# Edits to an antibody Fv against a Polaromonas DUF4286 family protein

Target, a DUF4286 family protein from Polaromonas: MKDAGYFYVVKFWVAPEGKTALMKWLADGHVAEVVSQPGFLWCRQLDLRQKDDKGWEAHSMIYGIESRAAFERYSADTALAAKFVEQRKSFVQFMRIERWDAPVVAAYDRPA

Starting Fv, numbered sequentially along each chain: VH: EVQLVESGGGLVQPGRSLRLSCAASGFIFGLFNMHWVRQAPGKGLEWVSGIEFEYGDTDYADSVKGRFTISRDNAKNSLYLQMNSLRAEDTALYYCAKQRFPVSTRNPGLDYWGQGTLVTVSS VL: DIQMTQSPSSLSASVGDRVTITCRASQSIGSYLNWFQHKPGKAPKLLIYGADILQSGVPSRFSGSGSGTDFTLTISSLQPEDFATYYCQQSRGILLRTFGQGTKLEIK

All structures and binding outcomes here are computed predictions, and none has been checked by experiment.

Trial 1. Heavy-chain Arg106Ser + Pro108Ser with light-chain Ile94Leu gives essentially no predicted change in binding. In CDR-H3, Ser106 forms a hydrogen bond to target Asp101, where the arginine has no steady partner. The other edited positions stay off the target, and light-chain Tyr49 loses its hydrogen bond to target Glu72. Gain and loss may cancel, and the starting design is kept.

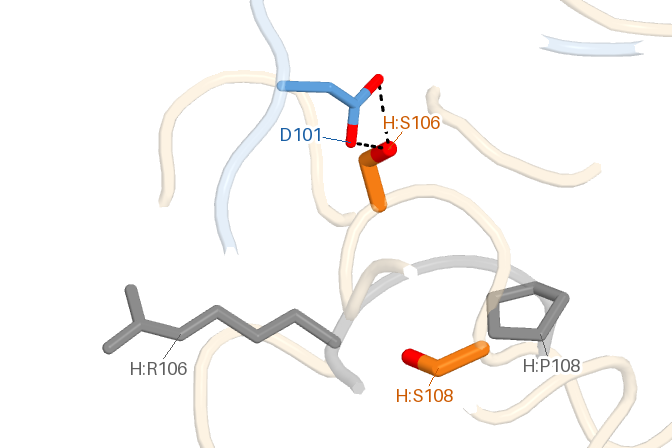
Heavy-chain Arg106Ser + Pro108Ser near target Asp101, with the old binder laid onto the new pose, old side chains in gray, new ones in orange and the target in blue. Only one of the repeated predictions is pictured each time, with dashes for its possible hydrogen bonds; some don't hold up in repeat predictions, and the text doesn't count them.

Trial 2. Applied to the starting design, light-chain Gln55Tyr + Gly93Ser is predicted to favor binding, and both edits are carried forward. Neither position, in CDR-L2 and CDR-L3 respectively, holds a target contact before or after. Elsewhere, heavy-chain Phe101, Pro102 and Thr105 gain packing against target Glu72, Ala81 and Phe71 respectively, while heavy-chain Leu31 leaves Ala81. The benefit may come indirectly, from a better-seated CDR-H3.

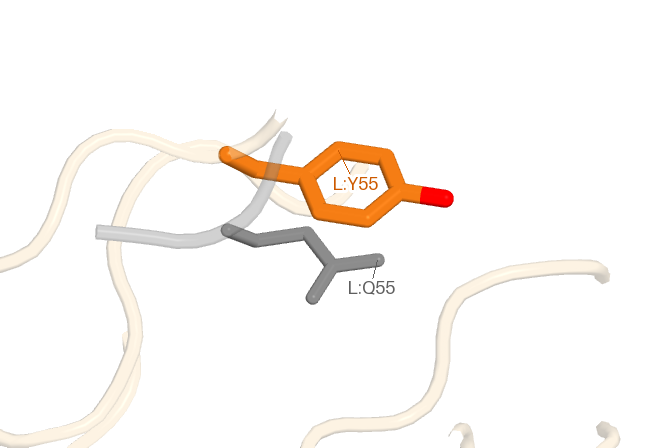
Light-chain Gln55Tyr, with no target residue near enough to draw.

Trial 3. Against the best design so far, light-chain Arg92Asn + Ile94Leu likely ties on predicted binding and is not kept. These CDR-L3 positions make no lasting target contact in either form. Heavy-chain Thr105 gains packing against target Arg99, without evident benefit.

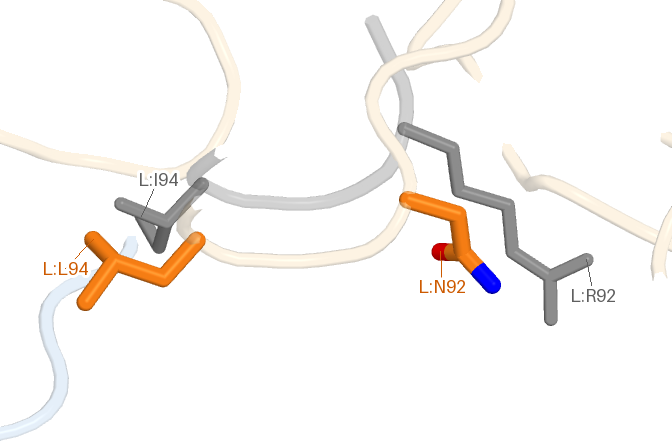
Light-chain Arg92Asn + Ile94Leu, with no target residue within drawing range.

Trial 4. For heavy-chain Phe53Met + Phe101Ser with light-chain Tyr32Phe, the predicted change in binding is a large decrease, and the edits are dropped. In CDR-H2, Met53 loses the phenylalanine's contact with target Val85. In CDR-H3, Ser101 trades ring packing across target Glu72, Ser75 and Ala76 for a hydrogen bond to the Ser75 backbone. Light-chain position 32 loses a glancing contact with target Trp100. Removing aromatic cover from the target's helices is the probable cost, though no edit is isolated.

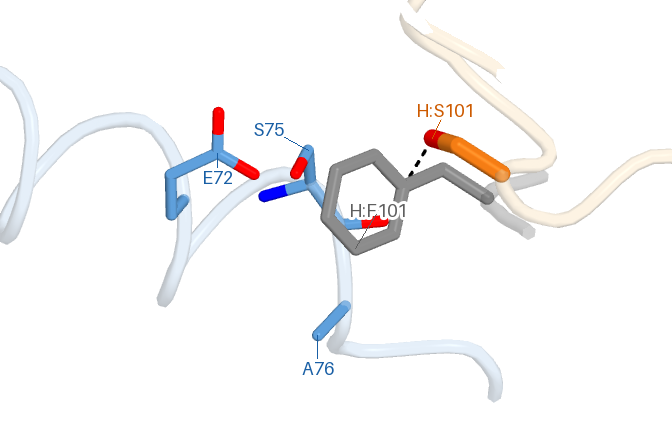
Heavy-chain Phe101Ser with target Glu72, Ser75 and Ala76.

Trial 5. Applied to the best design so far, heavy-chain Leu31Tyr + Phe32Tyr + Asn107Gln is predicted to disfavor binding and is discarded. In CDR-H1, Tyr31 keeps the leucine's packing against target Ala82 and Val85, and Tyr32 turns a marginal contact with target Thr78 into a hydrogen bond. In CDR-H3, Gln107 newly bonds to the backbone of target Asp101. Light-chain Tyr49 loses packing against target Glu72, but the contacts at the edited sites do not explain the decline.

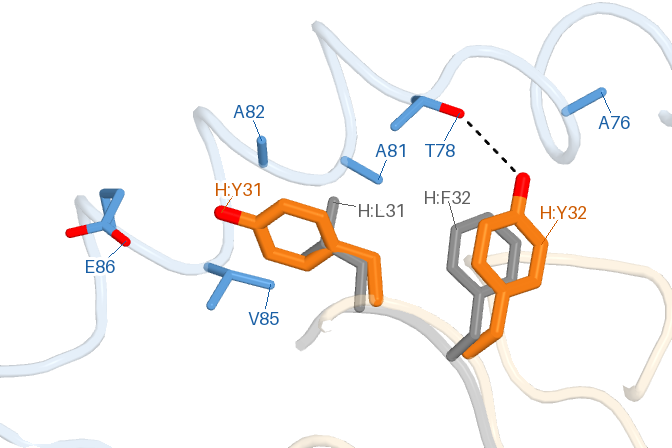
Heavy-chain Leu31Tyr + Phe32Tyr with target Ala76, Thr78, Ala81, Ala82, Val85 and Glu86.

Trial 6. Against the best design so far, heavy-chain Ile28Val + Pro102Tyr likely loses on predicted binding and is dropped. The shorter Val28 no longer reaches target Thr78. Tyr102 exchanges the proline's contact with target Ala81 for packing against target Phe71 and Ser75 and a hydrogen bond to target Asp101. Neighboring contacts rearrange, and heavy-chain Arg106 loses a salt bridge to target Glu98, suggesting that the bulky ring displaces CDR-H3.

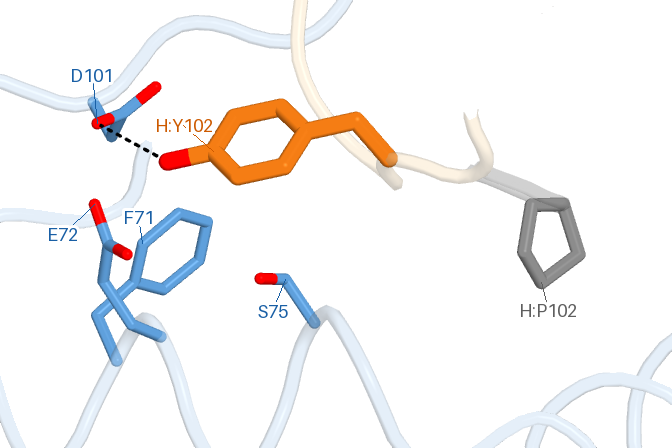
Heavy-chain Pro102Tyr with target Phe71, Glu72, Ser75 and Asp101, the old binder laid onto the new pose.

Trial 7. Heavy-chain Leu31Ile + Phe101Tyr leaves predicted binding about unchanged and is not kept. Ile31 retains target Ala82 and Val85 and adds Thr78 and Ala81. Tyr101 preserves the ring's packing and adds a hydrogen bond to target Glu72. The salt bridge from heavy-chain Arg106 to target Glu98 is lost, perhaps offsetting these gains. Both conservative replacements appear tolerated.

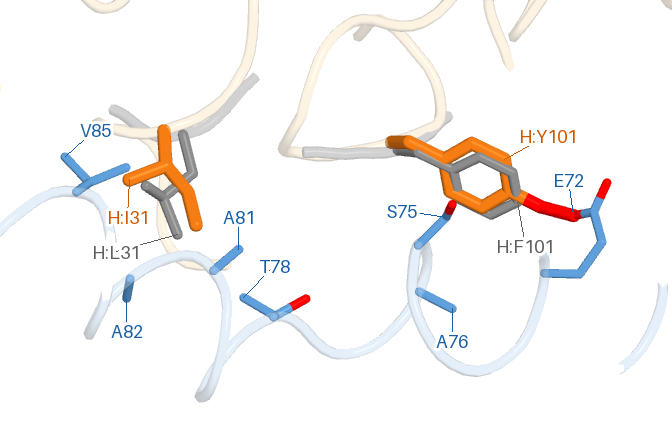
Heavy-chain Leu31Ile + Phe101Tyr with target Glu72, Ser75, Ala76, Thr78, Ala81, Ala82 and Val85.

Trial 8. Applied to the best design so far, heavy-chain Gln99Pro + Gly109Pro with light-chain Arg92Asn is predicted to favor binding, and all are carried forward. None of these positions steadily touches the target before or after. Heavy-chain Tyr55 even loses packing against target Met95, and heavy-chain Arg106 its salt bridge to target Glu98, so contacts do not explain the gain. Proline restricts backbone motion, and one near each end of CDR-H3 may hold the loop in a suitable shape.

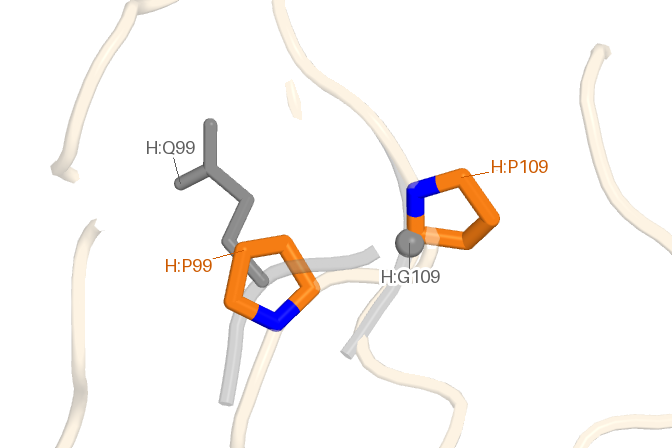
Heavy-chain Gln99Pro + Gly109Pro, with no target residue close enough to show.

Trial 9. Against the best design so far, heavy-chain Pro99Ala + Arg106Tyr likely loses heavily on predicted binding and is discarded. Position 99 remains out of contact, while position 106 shifts its packing from target Arg99 to Asp101. Losing the proline's constraint, or a positive charge near target Glu98 and Asp101, could be responsible. The trial cannot separate these effects.

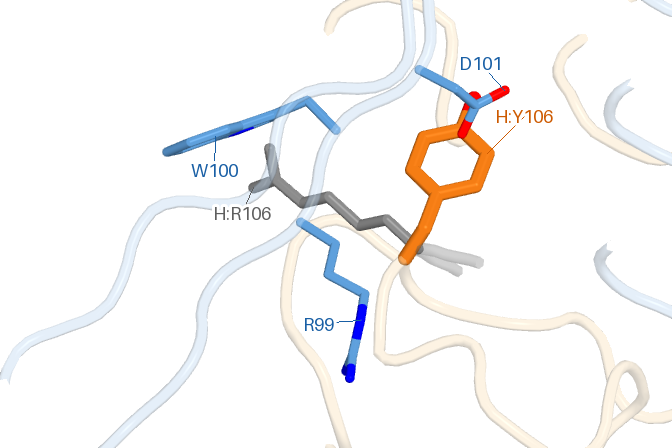
Heavy-chain Arg106Tyr with target Arg99, Trp100 and Asp101.

Trial 10. For heavy-chain Pro108Ala, the predicted change in binding is an increase, and the edit is carried forward. Neither side chain has a steady target contact, but the adjacent heavy-chain Asn107 now hydrogen-bonds to the backbone and side chain of target Asp101. Heavy-chain Tyr55 also regains packing against target Met95. Alanine may let the loop turn Asn107 toward the target's strand. Removing the proline may not always suffice, since serine here ties amid other edits in trial 1.

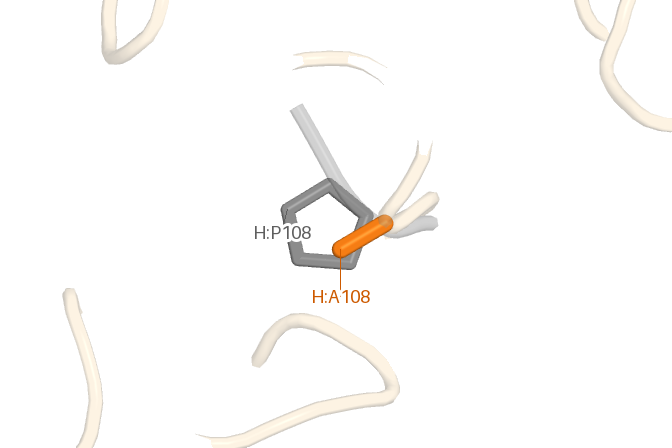
Heavy-chain Pro108Ala, with no target residue near enough to draw.

Trial 11. Applied to the best design so far, heavy-chain Phe101Asn is predicted to disfavor binding and is dropped. Asn101 touches target Ser75 and hydrogen-bonds to its backbone and side chain, but gives up the ring's packing against target Glu72 and Ala76. Heavy-chain Thr105 also loses packing against target Trp100 and Asp101. The polar bonds apparently cannot replace the ring's broad surface.

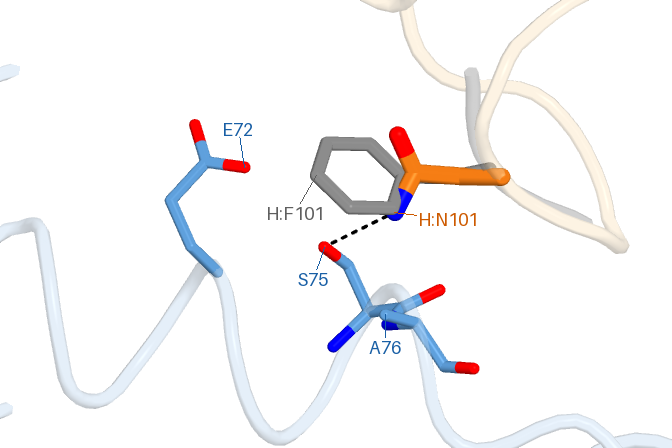
Heavy-chain Phe101Asn with target Glu72, Ser75 and Ala76.

Trial 12. Against the best design so far, heavy-chain Tyr55Phe + Asp57Asn likely loses by a wide margin on predicted binding and is discarded. In CDR-H2, Phe55 still lies against target Val92, Met95 and Arg96 and adds Ile97, but lacks the tyrosine's hydrogen bond to the Met95 backbone. Neutral Asn57 loses the salt bridge to target Arg96. Since this packing survives, one or both polar links probably matter greatly.

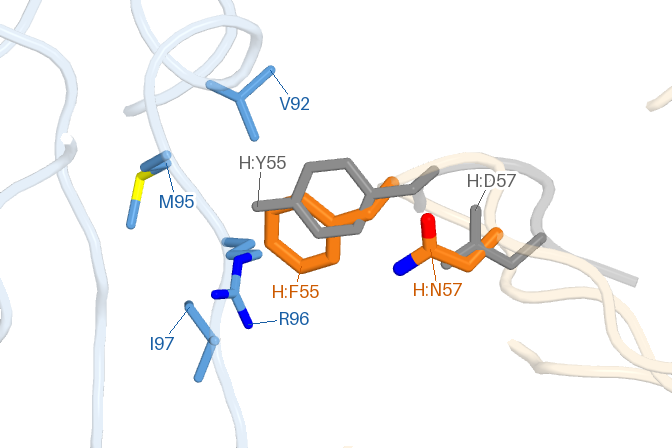
Heavy-chain Tyr55Phe + Asp57Asn with target Val92, Met95, Arg96 and Ile97.

Trial 13. For heavy-chain Phe101Glu + Val103Ile, the predicted change in binding is a large decrease, and neither edit is kept. Glu101 retains contact with target Ser75 and Ala76 and hydrogen-bonds to Ser75, but puts a negative charge beside target Glu72, where the ring otherwise rests. Ile103 keeps target Arg99 and adds Tyr74 and Ser75. Charge repulsion on top of ring loss is a plausible cause, though the larger isoleucine may contribute.

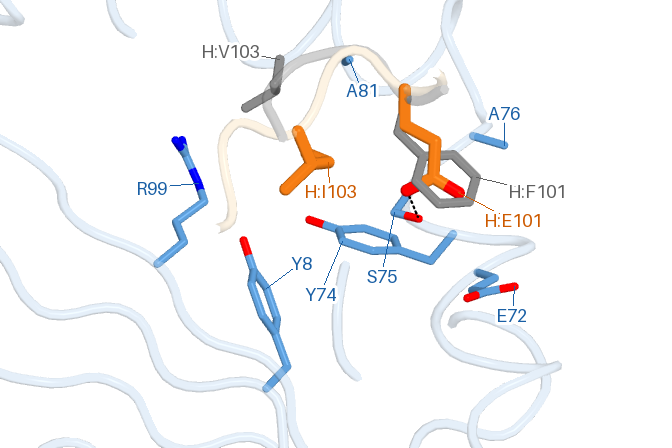
Heavy-chain Phe101Glu + Val103Ile with target Tyr8, Glu72, Tyr74, Ser75, Ala76, Ala81 and Arg99.

Trial 14. Applied to the best design so far, heavy-chain Phe101Gln is predicted to disfavor binding and is dropped. Gln101 touches and hydrogen-bonds to target Ser75 but no longer covers Glu72 or Ala76. Heavy-chain Asn107 also loses its bond to the backbone of target Asp101. Even a longer neutral amide seems a poor substitute for the ring.

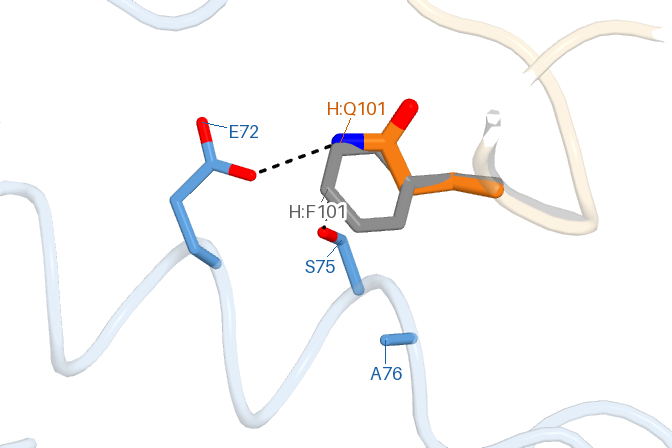
Heavy-chain Phe101Gln with target Glu72, Ser75 and Ala76.

Trial 15. Against the best design so far, heavy-chain Phe101His likely loses on predicted binding and is not kept. His101 maintains packing against target Glu72, Ser75 and Ala76 and adds a hydrogen bond to Ser75, while heavy-chain Leu31 loses target Ala81. These contacts explain little. The smaller, more polar ring may be costlier to bury against the helix.

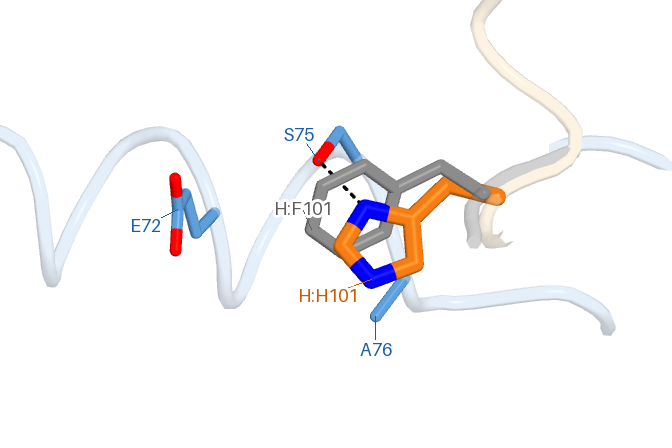
Heavy-chain Phe101His with target Glu72, Ser75 and Ala76.

Trial 16. Light-chain Ile53Val gives essentially no predicted change in binding, and the isoleucine stays. Either side chain rests against target Arg68 from CDR-L2, so the extra carbon seems dispensable. Heavy-chain Arg106 gains a backbone-to-backbone hydrogen bond with target Arg99, while heavy-chain Asn107 loses its bond to the backbone of target Asp101.

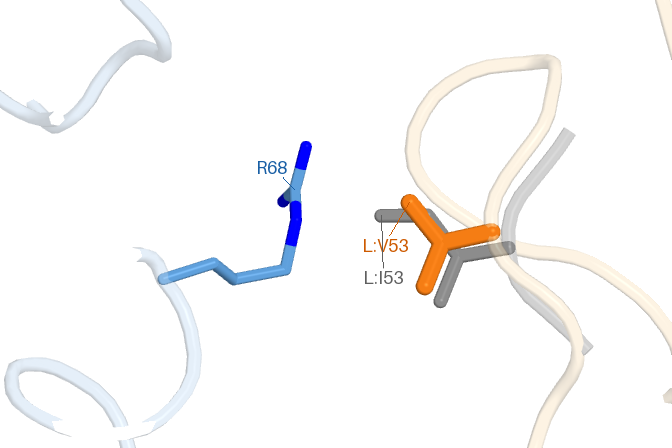
Light-chain Ile53Val with target Arg68.

The best design overall comes from trial 10 and is predicted to bind far better than the start, with a confidently modeled interface. It carries heavy-chain Gln99Pro + Pro108Ala + Gly109Pro and light-chain Gln55Tyr + Arg92Asn + Gly93Ser.

Final Fv: VH: EVQLVESGGGLVQPGRSLRLSCAASGFIFGLFNMHWVRQAPGKGLEWVSGIEFEYGDTDYADSVKGRFTISRDNAKNSLYLQMNSLRAEDTALYYCAKPRFPVSTRNAPLDYWGQGTLVTVSS VL: DIQMTQSPSSLSASVGDRVTITCRASQSIGSYLNWFQHKPGKAPKLLIYGADILYSGVPSRFSGSGSGTDFTLTISSLQPEDFATYYCQQSNSILLRTFGQGTKLEIK

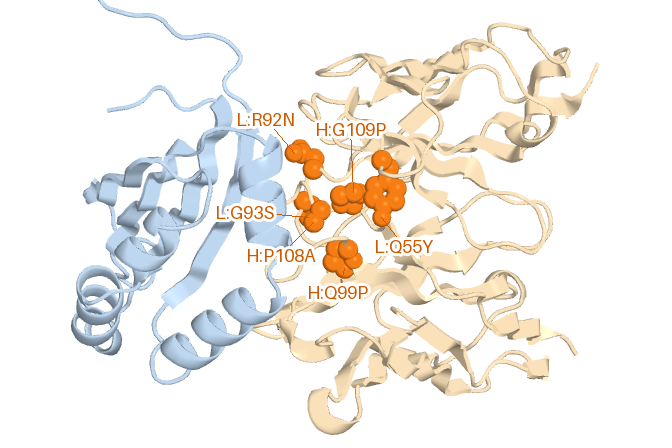
The whole final complex, with the target pale blue, the binder pale orange and the side chains that differ from the start as orange spheres.

The predictions favor keeping the contact residues and tuning the loops around them, since no retained edit steadily touches the target. In CDR-H3 they favor alanine at heavy-chain 108 and, less certainly because they arrive with another edit, prolines at 99 and 109. In that setting, heavy-chain Val103, Thr105 and Asn107 meet the target's strand from Arg99 to Asp101, with the small polar side chains bonding to Asp101.

On the target's helices, the predictions favor nonpolar cover: a six-membered aromatic ring at heavy-chain 101 over Glu72, Ser75 and Ala76, and heavy-chain Ile28, Leu31, Phe53 and Pro102 along the surface from Thr78 to Val85. Heavy-chain Arg100 and light-chain Tyr49 give target Glu72 polar partners, and isoleucine or valine at light-chain 53 meets target Arg68. In CDR-H2, the favored design has heavy-chain Tyr55 bonded to the backbone of target Met95, and acidic heavy-chain Glu54 and Asp57 paired with target Arg88 and Arg96. The predictions argue against serine, amides, histidine or an acid at heavy-chain 101, against removing the Tyr55 hydroxyl and Asp57 charge together, and against judging an edit by its added hydrogen bonds alone.